# Side-chain substitutions in a minibinder against AcpXL

The target is AcpXL, an acyl carrier protein from Betaproteobacteria. Its binding site is mostly helical and includes a stretch from Ser40 to Gln52, a loop from Met57 to Pro59, a segment from Asp60 to Pro64, and Lys33. The binder has 80 residues and meets this surface mainly with its β-strands. All structures and binding effects here are computed, not measured, and may be mistaken.

Target sequence: MEADEQIIEFLREELRSIKPALPRDWPLAAHFKQDLNLDSLDLVELVARIEQRYELMIPDADLPGFTSLEALHAYIVERVSA

Starting binder: SPYIYVEMEVEKDSPGVSAFFRFDGRNYRVRVLPDEEDGELSAHLVREDGTVTALSENLEILEETDDYYRVRVLVEPAAQ

The two are predicted to dock like this:
Amino acid sequence: MEADEQIIEFLREELRSIKPALPRDWPLAAHFKQDLNLDSLDLVELVARIEQRYELMIPDADLPGFTSLEALHAYIVERVSA
Amino acid sequence: SPYIYVEMEVEKDSPGVSAFFRFDGRNYRVRVLPDEEDGELSAHLVREDGTVTALSENLEILEETDDYYRVRVLVEPAAQ
């Protein structure tokens, strides 16, 4: 499994753990708040799991851009690939 | 379990603010975020192991101006 696929799989697994009511499949571009009904606690939990898994410290200023799984994947790829 | 009061200023147009503290050899982060729709503040304790505790019931607004809130958040780091 390629590193990009592993990141996406991790994000899906963690998000389903945080919010078990999520549908089985959802588009990568689905909006966390508007389409998936995530609240601030759900997002902070997901971010904390990302920080722990990839040894990152994600600043508050970056959180507004975390609107979908697609956005998070691109963010993580950029930081762990460099 | 000891309690820590954390005071923070949260600018009204900011994406949020964090305060960091160290307790008993571990690092902690208090992350305070405004709601995108109504601006209501939520507070969270983020631990090194990725666990998060909601602190919004422990958040008190001490002052509100046109530009910022000054808040106090009560934290019990060893709770759990």

Each mutant is built on the running best, initially the starting binder, and compared with it. Substitutions are always in the binder.

## 1. Ser18 to Lys and His44 to Tyr

Ser18, on strand 2, hydrogen-bonds to target Asp60, partly through backbone. His44, on strand 4, lies against target Leu41 and Val44. Changing them to Lys and Tyr is predicted to strongly disfavor complex formation.

The mutant has no reliable docked structure. Both new side chains are larger and may crowd the interface, but their effects cannot be separated.

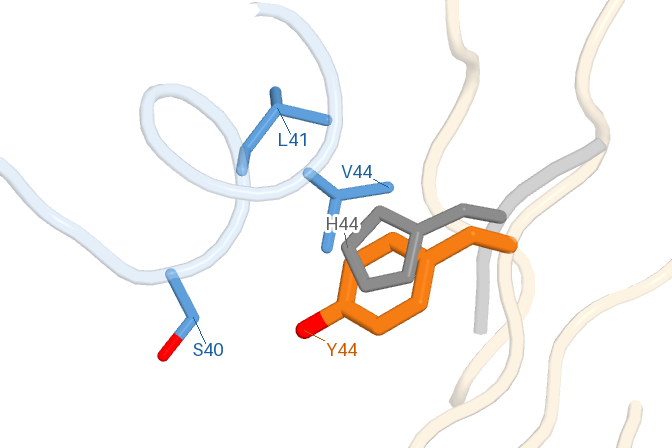
His44 to Tyr beside target Ser40, Leu41 and Val44, with the old side chain in gray, the new one in orange and target residues in blue. Each close-up shows one of several predicted models, with close polar atoms joined by dashes; the discussion ignores those that don't recur across predictions.

## 2. Leu33 to Lys and His44 to Gln

Leu33, on strand 3, rests on target Leu63, while His44 covers target Leu41 and Val44. Introducing Lys and Gln severely compromises predicted affinity.

Again, no dependable binding arrangement emerges. Both substitutions put flexible, polar side chains against hydrophobic target residues, where shedding water would probably bring little return.

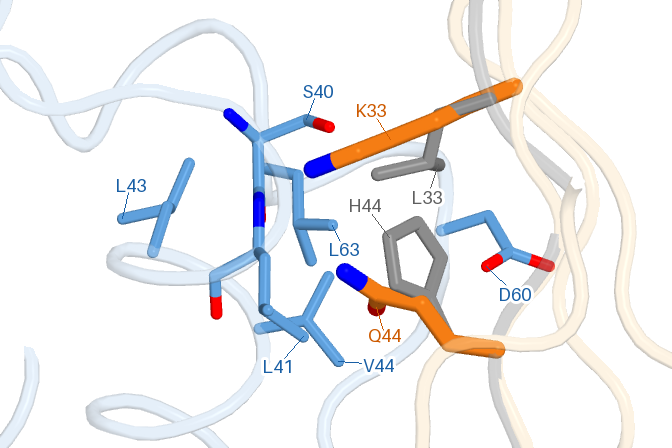
His44 to Gln and Leu33 to Lys, overlaid on the earlier design's pose, with target Ser40, Leu41, Leu43, Val44, Asp60 and Leu63.

## 3. Gly50 to Ala

Gly50, on strand 5, only grazes target Ala48, Arg49 and Gln52. The binder bearing Ala here is predicted to outperform the running best and takes its place.

Ala50 packs against all three residues. Its methyl group probably fills a small gap against the helix, and replacing glycine may also steady the backbone.

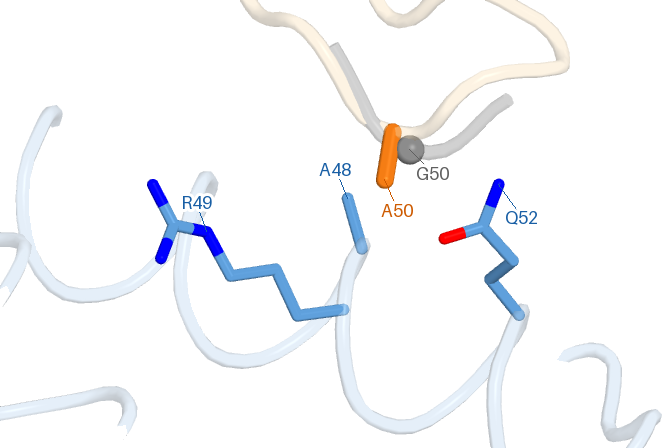
Gly50 to Ala with target Ala48, Arg49 and Gln52.

## 4. His44 to Phe and Thr51 to Ser

In the running best, His44 hydrogen-bonds to target Ser40 and contacts Leu41 and Val44. Thr51, on strand 5, has no persistent target contact. With Phe and Ser in their places, predicted binding increases, and both join Ala50 in the running best.

Phe44 packs on target Ser40, Leu41 and Val44, while Ser51 stays out of contact. Binder Arg31 gains a salt bridge to target Glu51 but leaves Val44, and binder Leu33 now reaches target Asp60. A nonpolar ring plausibly suits the hydrophobic patch, although a contribution from Ser51 cannot be excluded.

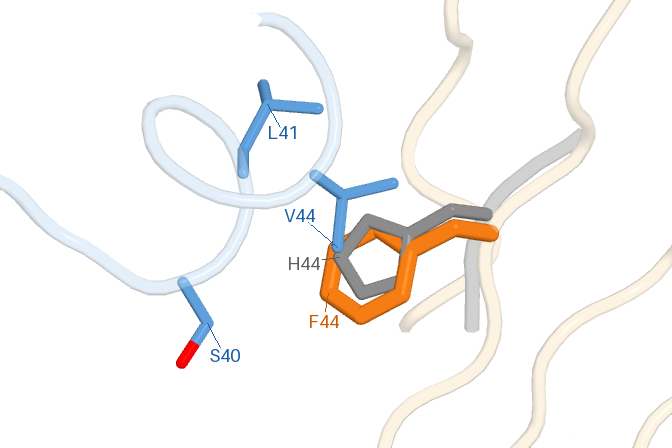
His44 to Phe with target Ser40, Leu41 and Val44.

## 5. Arg29 to Tyr

Arg29, on strand 3, forms salt bridges with target Glu51 and Asp60 and hydrogen-bonds to the Ile58 backbone. Tyr at this position is expected to impair binding greatly.

The mutant cannot be placed on the target with confidence. Arginine offers a positive charge and several hydrogen-bond donors between two carboxylates, a role that neutral tyrosine probably cannot fill.

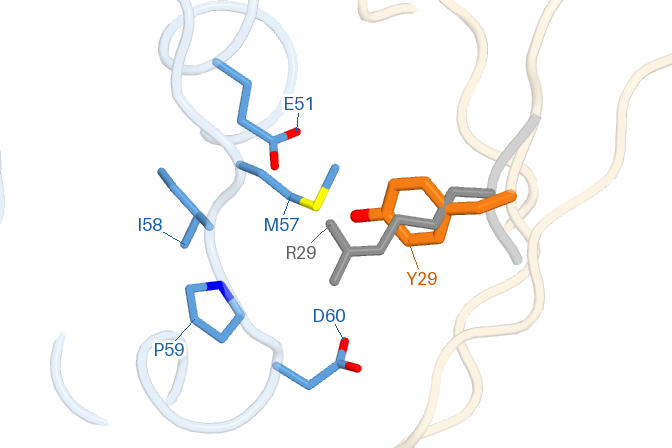
Arg29 to Tyr, overlaid on the earlier design's pose, with target Glu51, Met57, Ile58, Pro59 and Asp60.

## 6. Pro15 to Ala

Pro15 sits in a loop against target Asp60, Ala61 and Pro64. The predicted effect of Ala is roughly neutral, and the running best keeps Pro15.

Ala15 still meets target Ala61 and Pro64 but no longer Asp60. This suggests that neither the proline ring nor its contact with Asp60 contributes much.

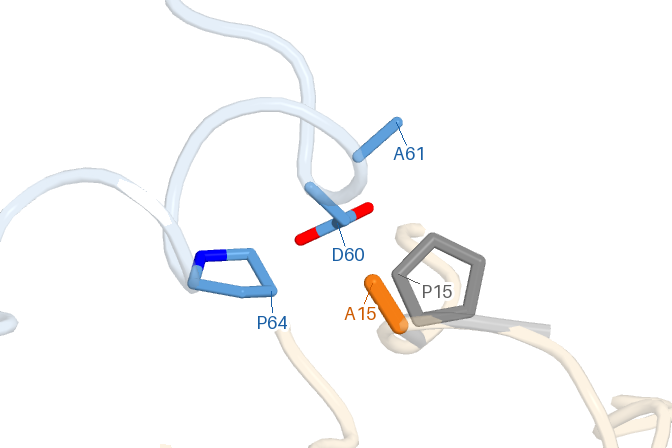
Pro15 to Ala with target Asp60, Ala61 and Pro64.

## 7. Glu36 to Gln and Phe44 to Val

Glu36, in a loop, forms a salt bridge with target Lys33, and Phe44 spans target Ser40, Leu41 and Val44. In the prediction, the change to Gln and Val heavily disfavors complex formation.

Gln36 only brushes target Lys33, and Val44 of the binder reaches only Leu41. Binder Arg31 loses target Glu51 and Leu63, while binder Leu33 trades target Asp60 for Val44. The missing charge, the reduced hydrophobic cover or both could be responsible.

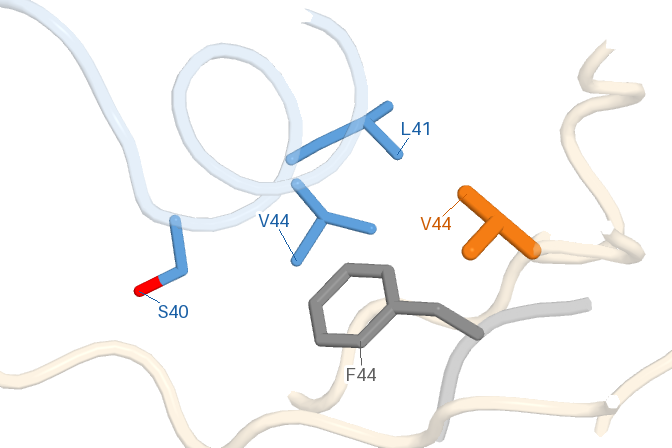
Phe44 to Val with target Ser40, Leu41 and Val44.

## 8. Leu33 to Met

Leu33 contacts target Asp60 and Leu63. The Met substitution lowers predicted affinity.

Met33 retains only Leu63. Binder Arg31 moves onto target Val44, giving up its Glu51 salt bridge and its hydrogen bond to the Ile58 backbone, and binder Ala54 leaves target Leu41. Since methionine is also hydrophobic, leucine's shape appears to matter, perhaps by supporting the neighboring Arg31.

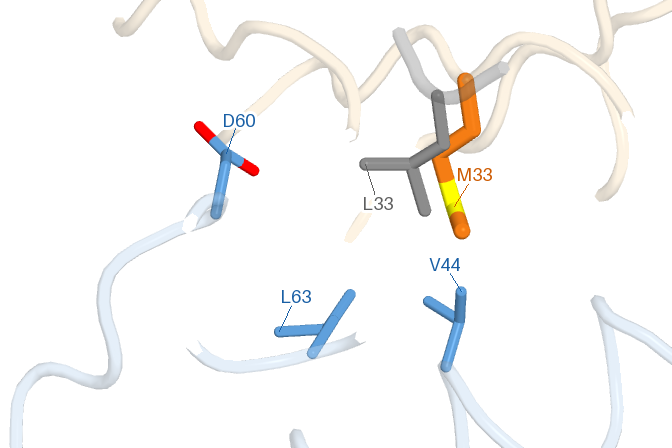
Leu33 to Met with target Val44, Asp60 and Leu63.

## 9. Phe20 to Pro and Asp49 to Glu

Phe20, on strand 2, lies on target Met57, and Asp49, in a loop, skims target Gln52. The binder bearing Pro and Glu is predicted to fall far short of the running best.

Pro20 makes no lasting target contact, and Glu49 remains marginal. Binder Arg29 loses its bonds to target Ile58 and Asp60, and binder Leu33 also leaves Asp60. Proline lacks a backbone NH and may distort the strand, making it the likelier cause, though this is not isolated.

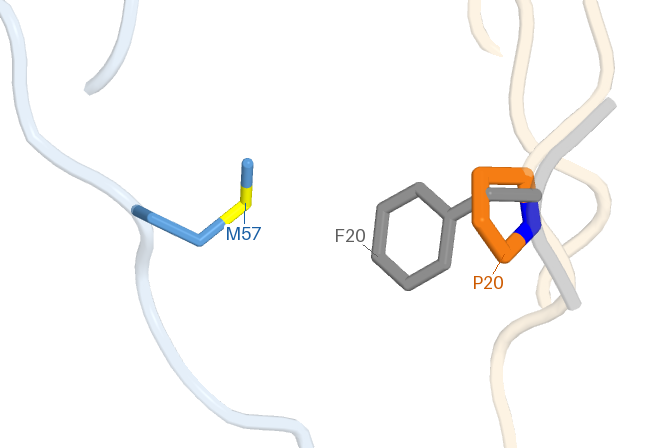
Phe20 to Pro with target Met57.

## 10. Pro15 to Phe and Phe20 to Arg

Pro15 touches target Asp60, Ala61 and Pro64, and Phe20 covers target Met57. With Phe at position 15 and Arg at position 20, computed binding decreases.

Phe15 contacts Ala61 and Pro64, as Ala15 does. Arg20 scarcely reaches Met57, and binder Arg29 loses its salt bridge to target Asp60. Weaker packing on the methionine is a plausible cause, but the bulk of Phe15 may also count.

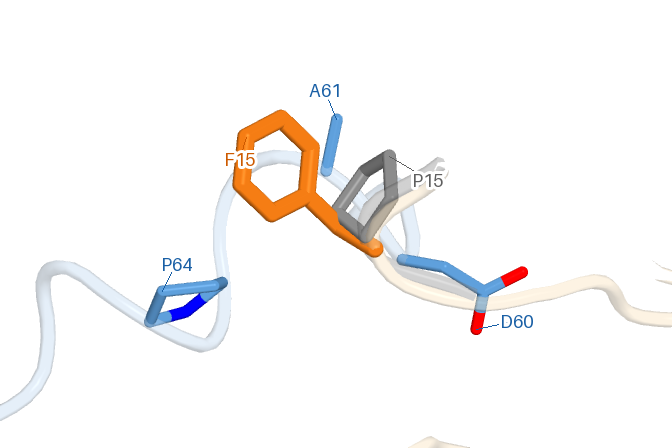
Pro15 to Phe with target Asp60, Ala61 and Pro64.

## 11. Val52 to Pro

Val52, on strand 5, sits against target Leu41, Val44 and Glu45. Pro here is expected to impair binding.

Pro52 exchanges target Leu41 for Ala48, and binder Ser51 gains a hydrogen bond to target Glu45. However, binder Ala50 loses target Ala48 and Arg49, and the backbone hydrogen bond between binder Glu48 and target Gln52 disappears. Proline probably reshapes the strand, at a cost the new contacts do not repay.

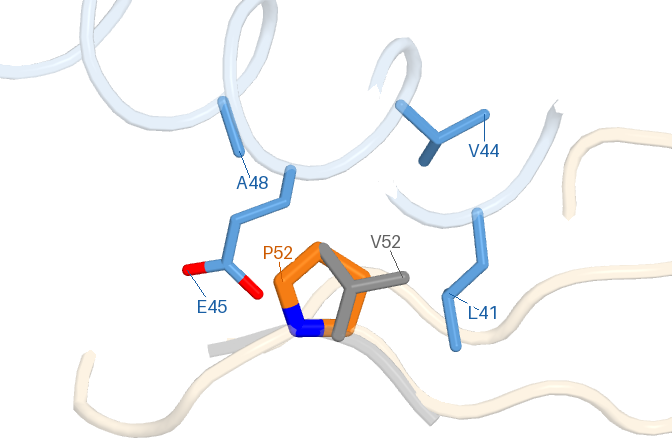
Val52 to Pro with target Leu41, Val44, Glu45 and Ala48.

## 12. Val46 to Ile and Asp49 to Pro

Val46, on strand 4, makes glancing contact with target Val44 and Ala48, as Asp49 does with target Gln52. The prediction for Ile and Pro together is a large impairment.

Ile46 now packs on Val44 and Pro49 on Gln52, yet binder Glu48 loses its backbone hydrogen bond to Gln52 and binder Leu33 leaves target Asp60. These shifts do not readily explain so large an effect, although proline may strain the loop.

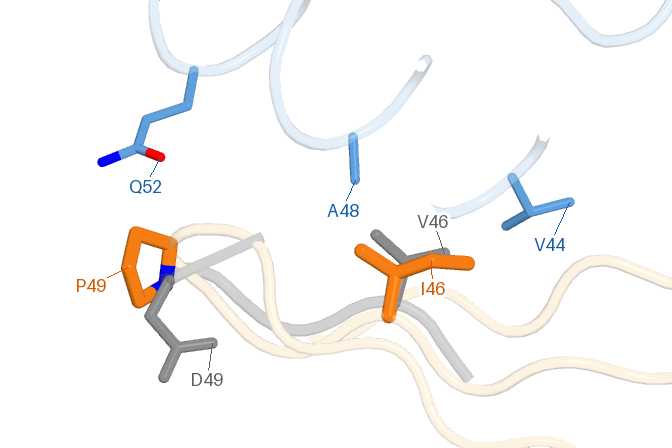
Val46 to Ile and Asp49 to Pro with target Val44, Ala48 and Gln52.

## 13. Leu33 to Gln

Leu33 rests against target Asp60 and Leu63. Gln in its place is predicted to disfavor complex formation sharply.

Gln33 hydrogen-bonds to target Ser40 instead. Binder Phe20, Arg29 and Arg31 lose their contacts with target Met57, Ile58 and Glu51, respectively. The larger loss than with Met suggests that this position needs hydrophobic character as well as a suitable shape.

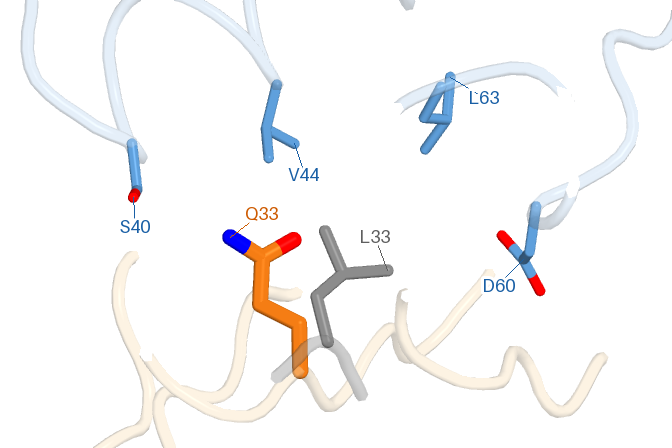
Leu33 to Gln with target Ser40, Val44, Asp60 and Leu63.

## 14. Leu33 to Ile and Ala50 to Ile

Leu33 meets target Asp60 and Leu63, and Ala50 fits against target Ala48, Arg49 and Gln52. Placing Ile at both positions greatly reduces predicted affinity.

No trustworthy model of the complex results. Isoleucine branches closer to the backbone than leucine and is much larger than alanine, so it could fit poorly at either site.

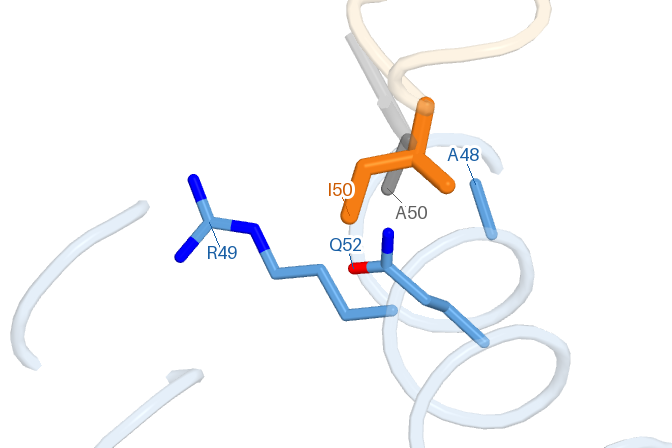
Ala50 to Ile with target Ala48, Arg49 and Gln52.

## 15. Ser18 to Tyr and Arg31 to Asn

Ser18 hydrogen-bonds to target Asp60. Arg31, on strand 3, forms salt bridges with target Glu51 and Asp60, bonds to the Ile58 backbone and lies on Leu63. The binder bearing Tyr and Asn is predicted to underperform the running best by a wide margin.

Tyr18 packs on target Met57, and Asn31 has only a hydrogen bond to Asp60. Binder Val17 gains a backbone hydrogen bond to Asp60, but binder Arg29 loses Ile58 and Asp60, and binder Pro15 leaves target Pro64. Both substitutions probably weaken the polar network around Asp60.

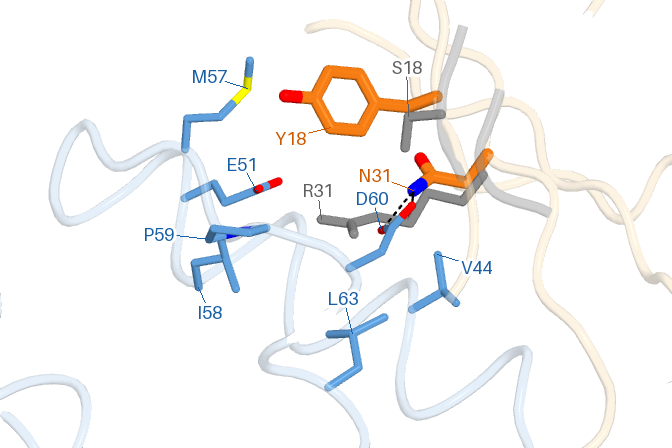
Arg31 to Asn and Ser18 to Tyr with target Val44, Glu51, Met57, Ile58, Pro59, Asp60 and Leu63.

## 16. Arg29 to Phe and Val52 to Met

Arg29 links target Glu51, Ile58 and Asp60, while Val52 contacts target Leu41, Val44 and Glu45. With Phe and Met, modelled binding drops steeply.

The position of the binder is uncertain. Phe, like Tyr, cannot form salt bridges, which could account for the result and leaves the effect of Met52 unknown.

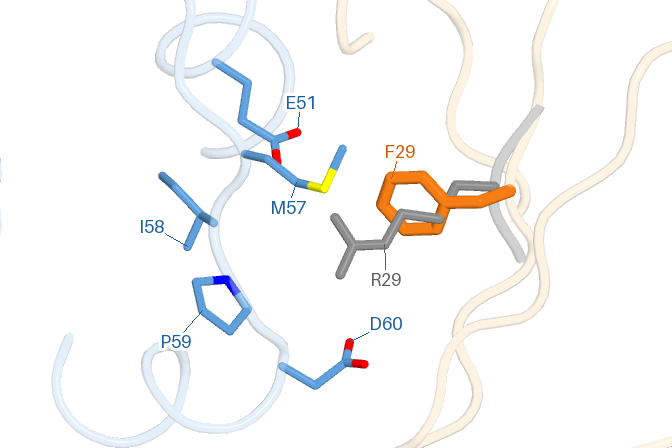
Arg29 to Phe, overlaid on the earlier design's pose, with target Glu51, Met57, Ile58, Pro59 and Asp60.

## 17. Arg29 to Tyr and Ala50 to Val

Arg29 pairs with target Glu51 and Asp60 and bonds to the Ile58 backbone. Ala50 lies on target Ala48, Arg49 and Gln52. Substituting Tyr and Val is expected to impair binding severely.

No convincing complex is obtained. Tyr29 alone has the same effect, so this mutant says little about Val50.

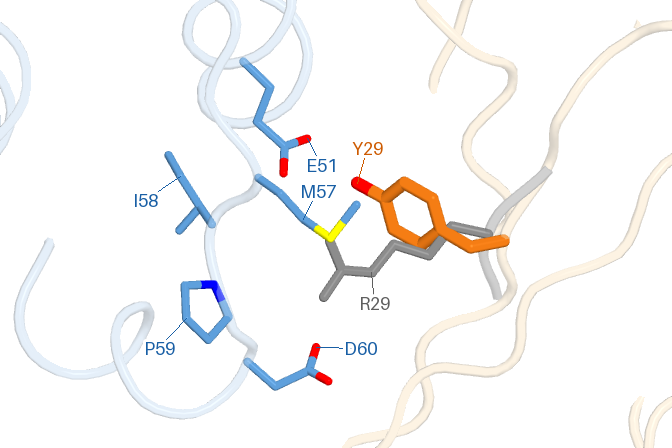
Arg29 to Tyr, superimposed on the earlier design's pose, with target Glu51, Met57, Ile58, Pro59 and Asp60.

## 18. Arg29 to Ala and Val52 to Ile

Arg29 engages target Glu51, Ile58 and Asp60, and Val52 sits on target Leu41, Val44 and Glu45. The computed outcome for Ala and Ile is a major impairment.

This mutant also lacks a well-defined binding mode. A small side chain at position 29 fares like the aromatic ones, which points to the loss of arginine's interactions more than to crowding, although Ile52 is not tested alone.

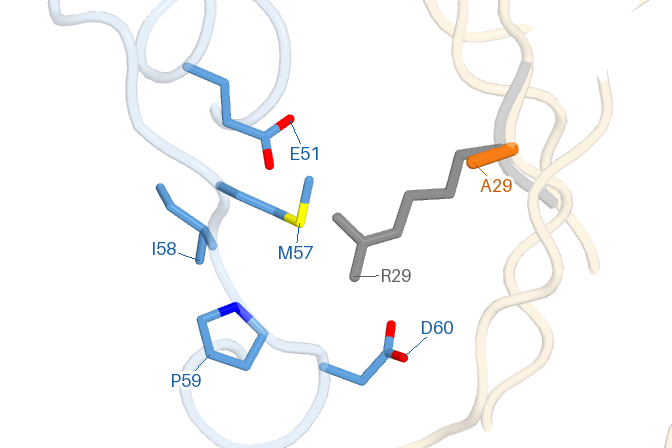
Arg29 to Ala, overlaid on the earlier design's pose, with target Glu51, Met57, Ile58, Pro59 and Asp60.

## The best design and what the target favors

The best design is mutant 4, which carries Gly50 to Ala, His44 to Phe and Thr51 to Ser. It is predicted to bind far better than the starting binder, and its interface is modelled with confidence.

Final binder: SPYIYVEMEVEKDSPGVSAFFRFDGRNYRVRVLPDEEDGELSAFLVREDASVTALSENLEILEETDDYYRVRVLVEPAAQ

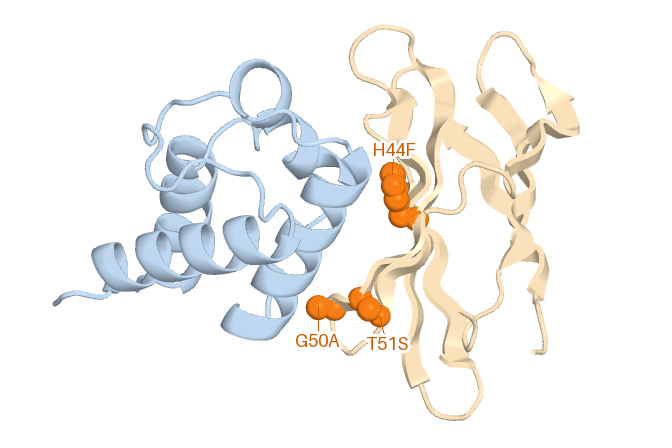
The whole final complex, with the target in pale blue, the binder in pale orange and side chains that differ from the start as orange spheres.

The predictions favor arginines at binder positions 29 and 31, where they pair with target Glu51 and Asp60 and bond to the Ile58 backbone. The evidence is most direct for Arg29. A small polar Ser18 adds to this network, and an acidic residue at position 36 complements target Lys33, though neither is varied alone.

Around these charges, the predictions favor well-fitted hydrophobic side chains: binder Leu33 on target Leu63, Phe20 on Met57, and Phe44 and Val52 on target Leu41 and Val44. At binder position 50, alanine is preferred to glycine, while larger residues appear only alongside other substitutions. Position 15 accepts proline or alanine.

The same predictions argue against removing either arginine, placing polar residues on the hydrophobic patches, or introducing proline into the contacting strands. Even Leu33 to Met carries a predicted cost, and new contacts appear to offer little when they displace the existing ones.